# Substitutions in a minibinder against a PilZ domain-containing protein

The target was a PilZ domain-containing protein.

Target sequence: MSEDSRTEQRRRTLKGGKIVFNDGFSTFDCTIRNLSEGGAKLLVASPVGIPKRFRLALDDGRSFDCETAWLGDGEIGVKFVTSD

Starting minibinder: QSLVDFMAENIEKVAEIFEALLEEAGIKAKYARIHAKDVVNIVRKGRREGVSEERVMQIIYNVVKNLLGGEDEKRAERVVRRFRRLVRRLAAQ

Predicted structure:
Amino acid sequence: MSEDSRTEQRRRTLKGGKIVFNDGFSTFDCTIRNLSEGGAKLLVASPVGIPKRFRLALDDGRSFDCETAWLGDGEIGVKFVTSD
Amino acid sequence: QSLVDFMAENIEKVAEIFEALLEEAGIKAKYARIHAKDVVNIVRKGRREGVSEERVMQIIYNVVKNLLGGEDEKRAERVVRRFRRLVRRLAAQ
């Protein structure tokens, strides 16, 4: 019946968020694949239009200031930055 | 009629103009289509919030600059200047 951890694994990989920039005039949906204290991998429809710095707003209410670390096909890697 | 109001009332044509300019600037058609919809959202939000035309154009400039890699300010300025000119020409018809 429930015999494998693959089902739990699939449920744990689905977190939604928004990439926000341009004073809130630009928002893009994203899916967060990996979330750590220092960064995340985000799945996006268009990585080419994402600025170097932006705010990530998770559906659970958390938000982060981000800097892009790398761009890939359909995904971006980000670092969380401090105001200092 | 302000240019922001005109753009909001003619949003399909405005988006077509922007998409064409992005493609002319070397943006792949898939991404040009996706980001033409950014202009739609920016214009509609700008109209609702009463944001000045200059501020709306600055926001559109930021979108273009990001699409061009974030460092080619002169090229982004030229694209937005041409966009603004073409939209004004449409409004004068």
């Amino acid at each position: 019946m429930s015999e494998d951890s693959r089902t739990e694994q699939r449920r744990r990989t689905l977190k939604g968020g928004k990439i926000v920039f341009n004073d809130g005039f630009s928002t893009f949906d994203c899916t967060i694949r990996n979330l750590s204290e220092g960064g995340a991998k985000l799945l996006v429809a268009s990585p080419v239009g994402i600025p170097k710095r932006f705010r990530l707003a998770l559906d659970d209410g958390r938000s982060f200031d981000c800097e892009t670390a790398w761009l890939g096909d359909g995904e971006i890697g980000v670092k969380f930055v401090t105001s200092d | 009629q302000s240019l922001v109001d005109f753009m909001a009332e003619n949003i399909e044509k405005v988006a077509e103009i922007f998409e064409a300019l992005l493609e002319e600037a070397g943006i792949k058609a898939k991404y040009a289509r996706i980001h033409a919809k950014d202009v739609v959202n920016i214009v509609r939000k700008g109209r609702r919030e009463g944001v000045s035309e200059e501020r709306v154009m600055q926001i559109i400039y930021n979108v273009v600059k990001n699409l061009l890699g974030g460092e080619d300010e002169k090229r982004a300025e030229r694209v937005v200047r041409r966009f603004r000119r073409l939209v004004r020409r449409l409004a004068a018809q």

All structures and changes in binding described here were computed, and none was checked by experiment.

## Helix 3 and the target's F25 and F28

The first design, Y31L+E49F, replaced a tyrosine that lay against target S46 and V48 and a glutamate that only grazed target F25. Predicted affinity fell sharply. The complex could not be modelled reliably. Losing the tyrosine ring may have weakened the interface, but the two effects could not be separated.

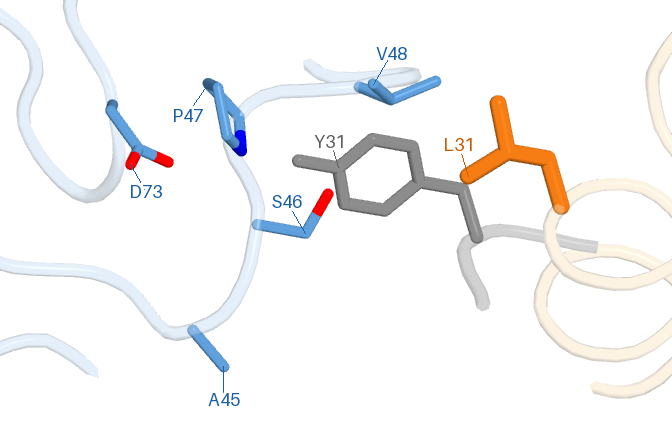
Y31L near target S46, P47 and V48, with the old side chain in gray, the new one in orange and target residues in blue. In every panel, a dashed line is a polar contact in that particular model; the text goes by what most predictions agree on, which may be fewer bonds.

E49L changed only the glutamate at the edge of target F25. Predicted affinity was about the same, and the starting sequence remained the baseline. Leucine also just brushed F25, although binder K45 gained a hydrogen bond to the backbone of target G24. Position 49 was probably too peripheral for a hydrophobic side chain to help.

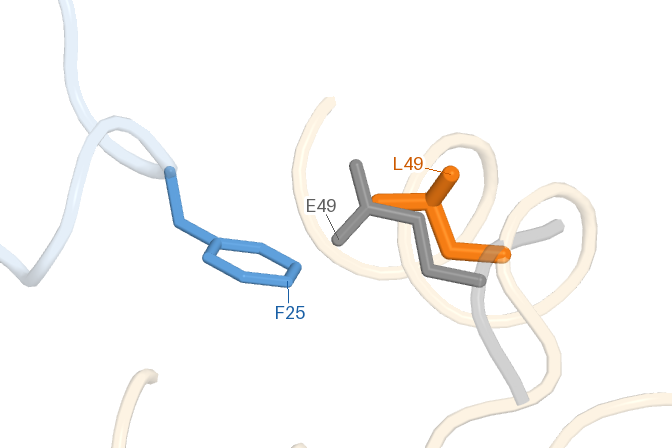
E49L beside target F25.

D38M+G46A altered an aspartate resting on target F28 and a glycine in marginal contact with target F25. Predicted affinity rose, and this design became the baseline. M38 reached target S26 as well as F28, while A46 still hardly met F25. Binder I34 gained contact with F28, whereas H35 stopped packing against target S46 and I59 against target N22. Methionine plausibly suited an aromatic neighbour better than a carboxylate did, and alanine may have steadied the helix, but neither was tested alone.

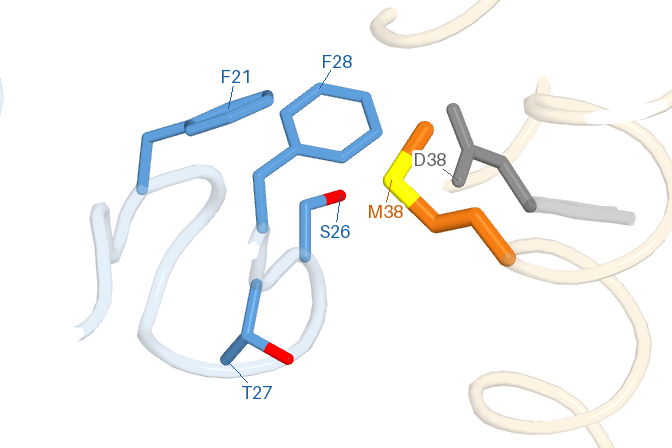
D38M with target F21, S26, T27 and F28.

I42Y enlarged a side chain that sat against target F25. The result was a fall in predicted affinity. Tyrosine kept that contact, but the surrounding packing shifted: binder K45 lost F25, R55 gained it, and I59 regained target N22. The compact isoleucine may have fitted this crowded spot better.

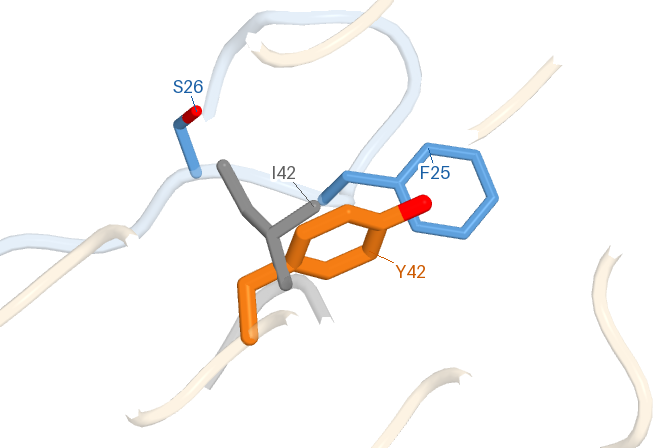
I42Y next to target F25 and S26.

In I34F, the residue replaced had touched target F28, A45 and S46. Predicted affinity rose, and the substitution was carried forward. Phenylalanine met the same residues, while binder M38 lost contact with target S26. The larger ring probably filled the space beside F28 more completely.

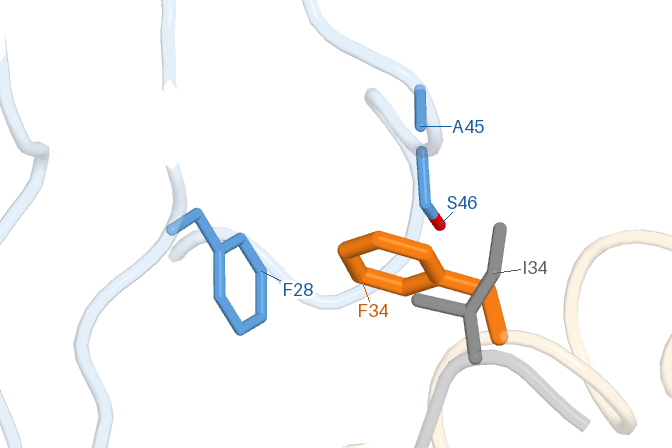
I34F among target F28, A45 and S46.

## Contacts with the target's S46–G49 loop and with F25

H35L+L67H changed residues on both contacting helices. H35 had lain against target F28 and formed hydrogen bonds to target S46 and the V48 backbone, while L67, on helix 4, had covered target V48 and G49. Predicted affinity dropped steeply. No dependable binding arrangement emerged. Leucine could not make the histidine's hydrogen bonds, and position 67 became more polar beside a valine; either could have contributed.

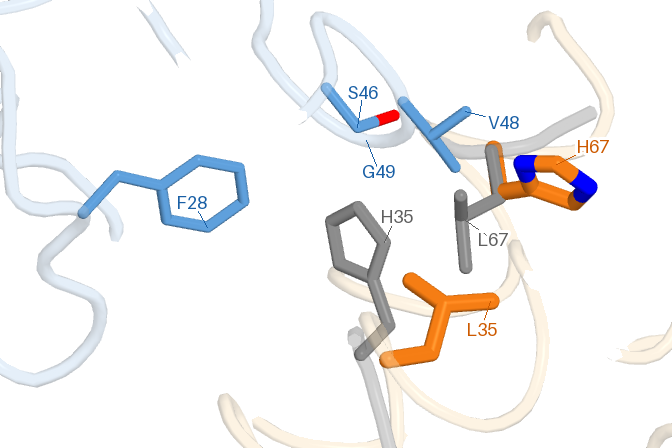
H35L+L67H with target F28, S46, V48 and G49.

Y31M+I59T replaced the tyrosine, which now spanned target S46, P47 and V48, and an isoleucine that touched target F25 and made a backbone hydrogen bond to target N22. A large fall in predicted affinity followed. The binder's placement was uncertain. Both substitutions reduced hydrophobic bulk, a possible cause that could not be assigned to either site.

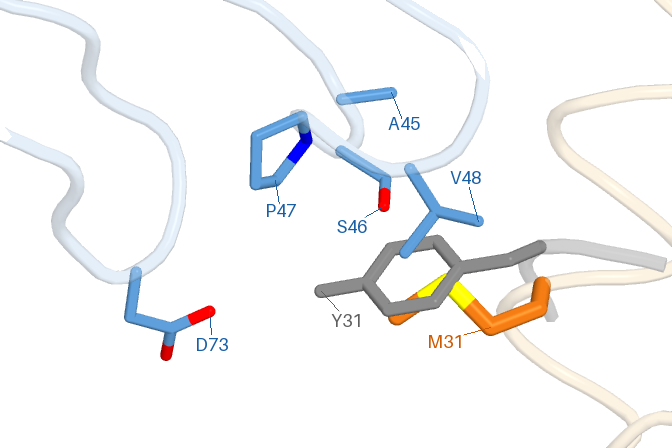
Y31M near target S46, P47 and V48.

F34I+H35L restored isoleucine beside target F28, A45 and S46 and removed the histidine bonded to target S46 and V48. Predicted affinity was far below the baseline. The model did not settle on a convincing complex. Because this design differed from the well-modelled D38M+G46A design only by H35L, the histidine appeared essential, probably for its hydrogen bonds to the loop.

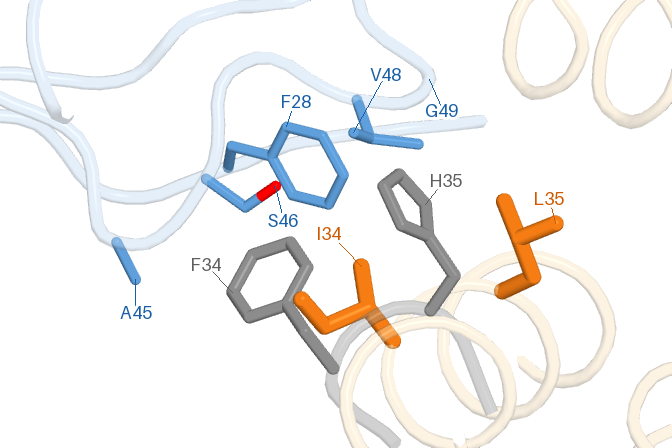
F34I+H35L with target F28, A45, S46, V48 and G49.

K45E reversed the charge of a lysine that leaned on target F25. On its own, it lowered predicted affinity greatly. No trustworthy structure of the complex was obtained. Glutamate offered a shorter hydrocarbon stretch to the ring and may have been repelled by target D23 in the same loop.

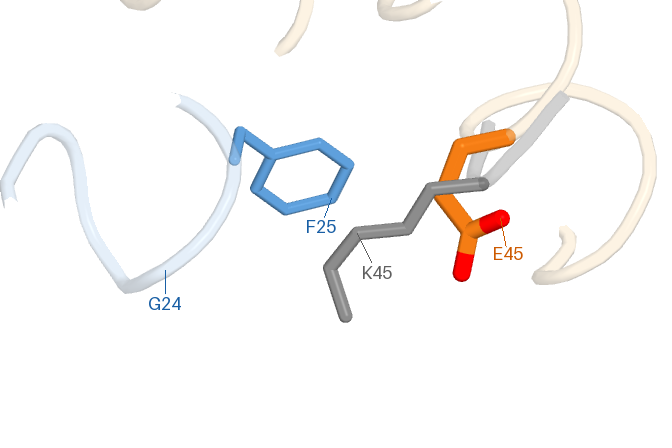
K45E beside target G24 and F25.

A46L lengthened the binder alanine that skimmed target F25. Predicted affinity fell markedly. The binder could no longer be positioned with confidence. So slight a contact did not explain the loss, but the tolerance of glycine and alanine suggested that there was room only for a small residue.

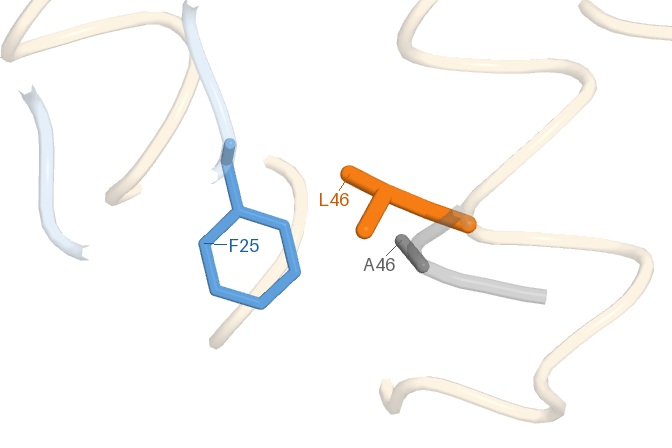
A46L near target F25.

## Helix 4 at position 65

K65Y replaced a lysine that had no persistent contact with the target. Predicted affinity was essentially unchanged, and the baseline was kept. Tyrosine made no lasting contact either, so the added ring apparently had nothing within reach.

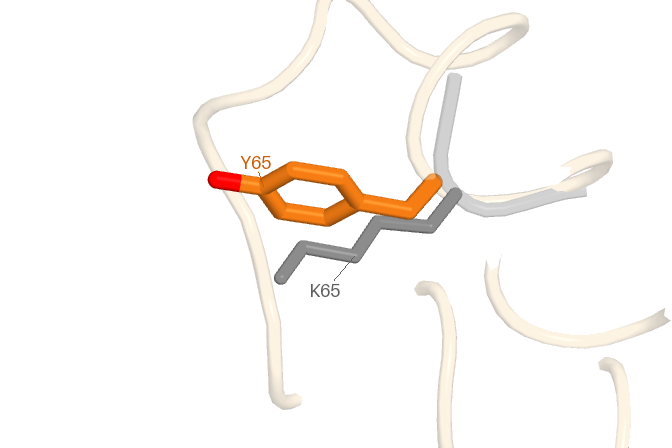
K65Y, with no target residue close enough to be drawn.

## The binder surface around the target's F28

Y31R+M38I exchanged the tyrosine over target S46, P47 and V48 and the methionine on target F28. Predicted affinity declined heavily. The docking of the two chains was unresolved. Every design lacking Y31 had fared this way, which hinted that its ring mattered, although each had carried a second substitution. Here the β-branched isoleucine might also have fitted poorly against F28.

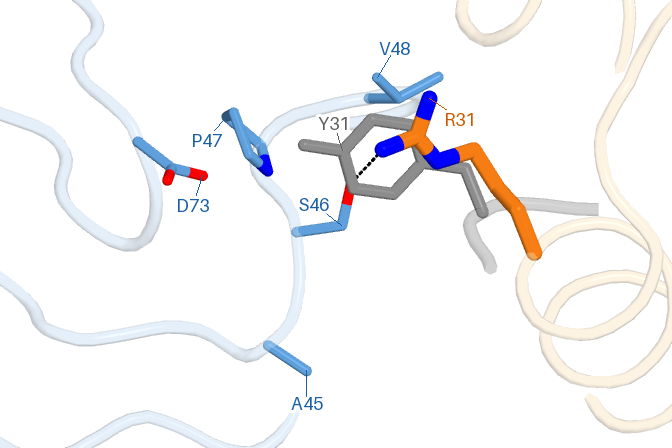
Y31R near target S46, P47 and V48.

M38H changed only the methionine, whose sole partner was target F28. Predicted affinity rose, making this design the new baseline. Histidine packed against target F21, S26 and F28 and formed a hydrogen bond to S26. Binder I59 traded its backbone hydrogen bond to target N22 for a packing contact. The imidazole probably suited this mixed surface by offering a flat ring to the phenylalanines and a polar nitrogen to the serine.

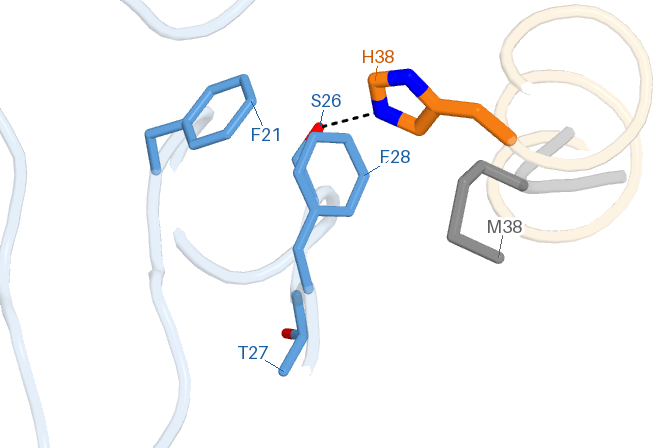
M38H with target F21, S26, T27 and F28.

F34E put a carboxylate in place of the ring that contacted target F28, A45 and S46. Predicted affinity fell. Glutamate made only glancing contact with F28 and S46, and binder Y31 and H35 lost, respectively, their packing and hydrogen bond with S46. Together with the results for isoleucine and phenylalanine, this suggested that hydrophobic bulk here also supported the neighbouring contacts.

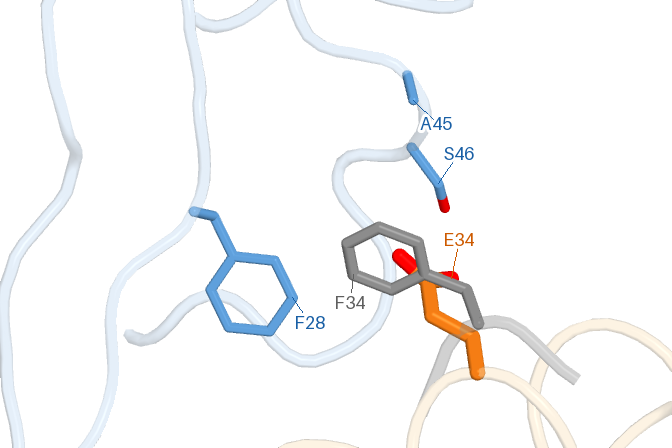
F34E by target F28, A45 and S46.

## The target's D23–F25 and V48–P51 loop segments

K45P+R55W removed the lysine on target F25 and an arginine that formed a salt bridge with target D23. The fall in predicted affinity was large. The modelled complex was too uncertain to interpret. Proline probably disturbed helix 3, and tryptophan could not keep the salt bridge. As with K45E, positive charge was lost near D23, but the individual contributions were unknown.

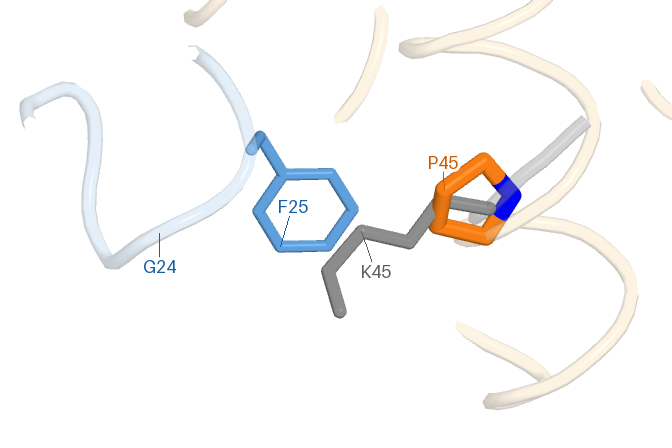
K45P beside target G24 and F25, with the variant laid onto the earlier design's pose.

N66E+L67F altered adjacent residues on helix 4, of which the asparagine had touched target G49 and P51 and the leucine target V48 and G49. Predicted affinity fell substantially. Both new side chains kept the same partners. Elsewhere, binder H38 lost target F21, and I59 reverted from packing on target N22 to a backbone hydrogen bond. These modest shifts did not account for the size of the loss, although the added charge or bulk may have fitted poorly against the loop.

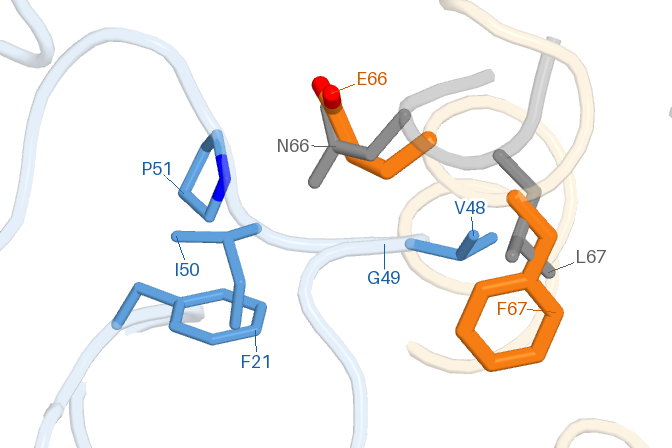
N66E+L67F with target F21, V48, G49, I50 and P51.

## The resulting interface

The best design was the baseline established by M38H, which differed from the start by I34F+D38H+G46A. Its predicted affinity was far above that of the starting sequence, and its interface was modelled with confidence.

Final minibinder: QSLVDFMAENIEKVAEIFEALLEEAGIKAKYARFHAKHVVNIVRKARREGVSEERVMQIIYNVVKNLLGGEDEKRAERVVRRFRRLVRRLAAQ

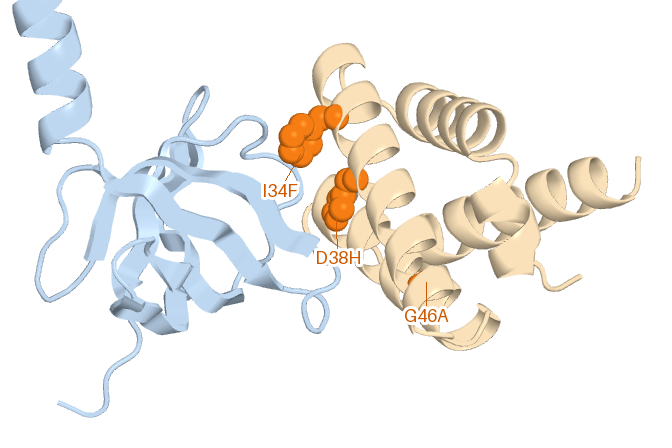
The final complex, with the target in pale blue, the binder in pale orange and side chains that differ from the start as orange spheres.

The predictions favored a cluster of ring-bearing side chains on helix 3, facing target F28 and the S46–V48 loop. Binder position 34 did best with a large hydrophobic ring, and positions 35 and 38 with histidines that could both pack and form hydrogen bonds. Y31 covered the loop and appeared worth keeping, though it was never changed alone.

Around target F25, the predictions favored the compact I42, the long, positively charged K45 and a small residue at position 46. Binder V51 and I59 completed that packing, while R55 paired with target D23 and N62 formed a hydrogen bond to target N22. N66 and L67 lay along target V48, G49 and P51. None of these six was tested individually.

The substitutions to avoid, by these predictions, were glutamate at binder position 34 or 45, leucine at 35, extra bulk at 42 or 46, and the N66E+L67F pair. Hydrophobic residues at the outlying positions 49 and 65 brought no predicted benefit.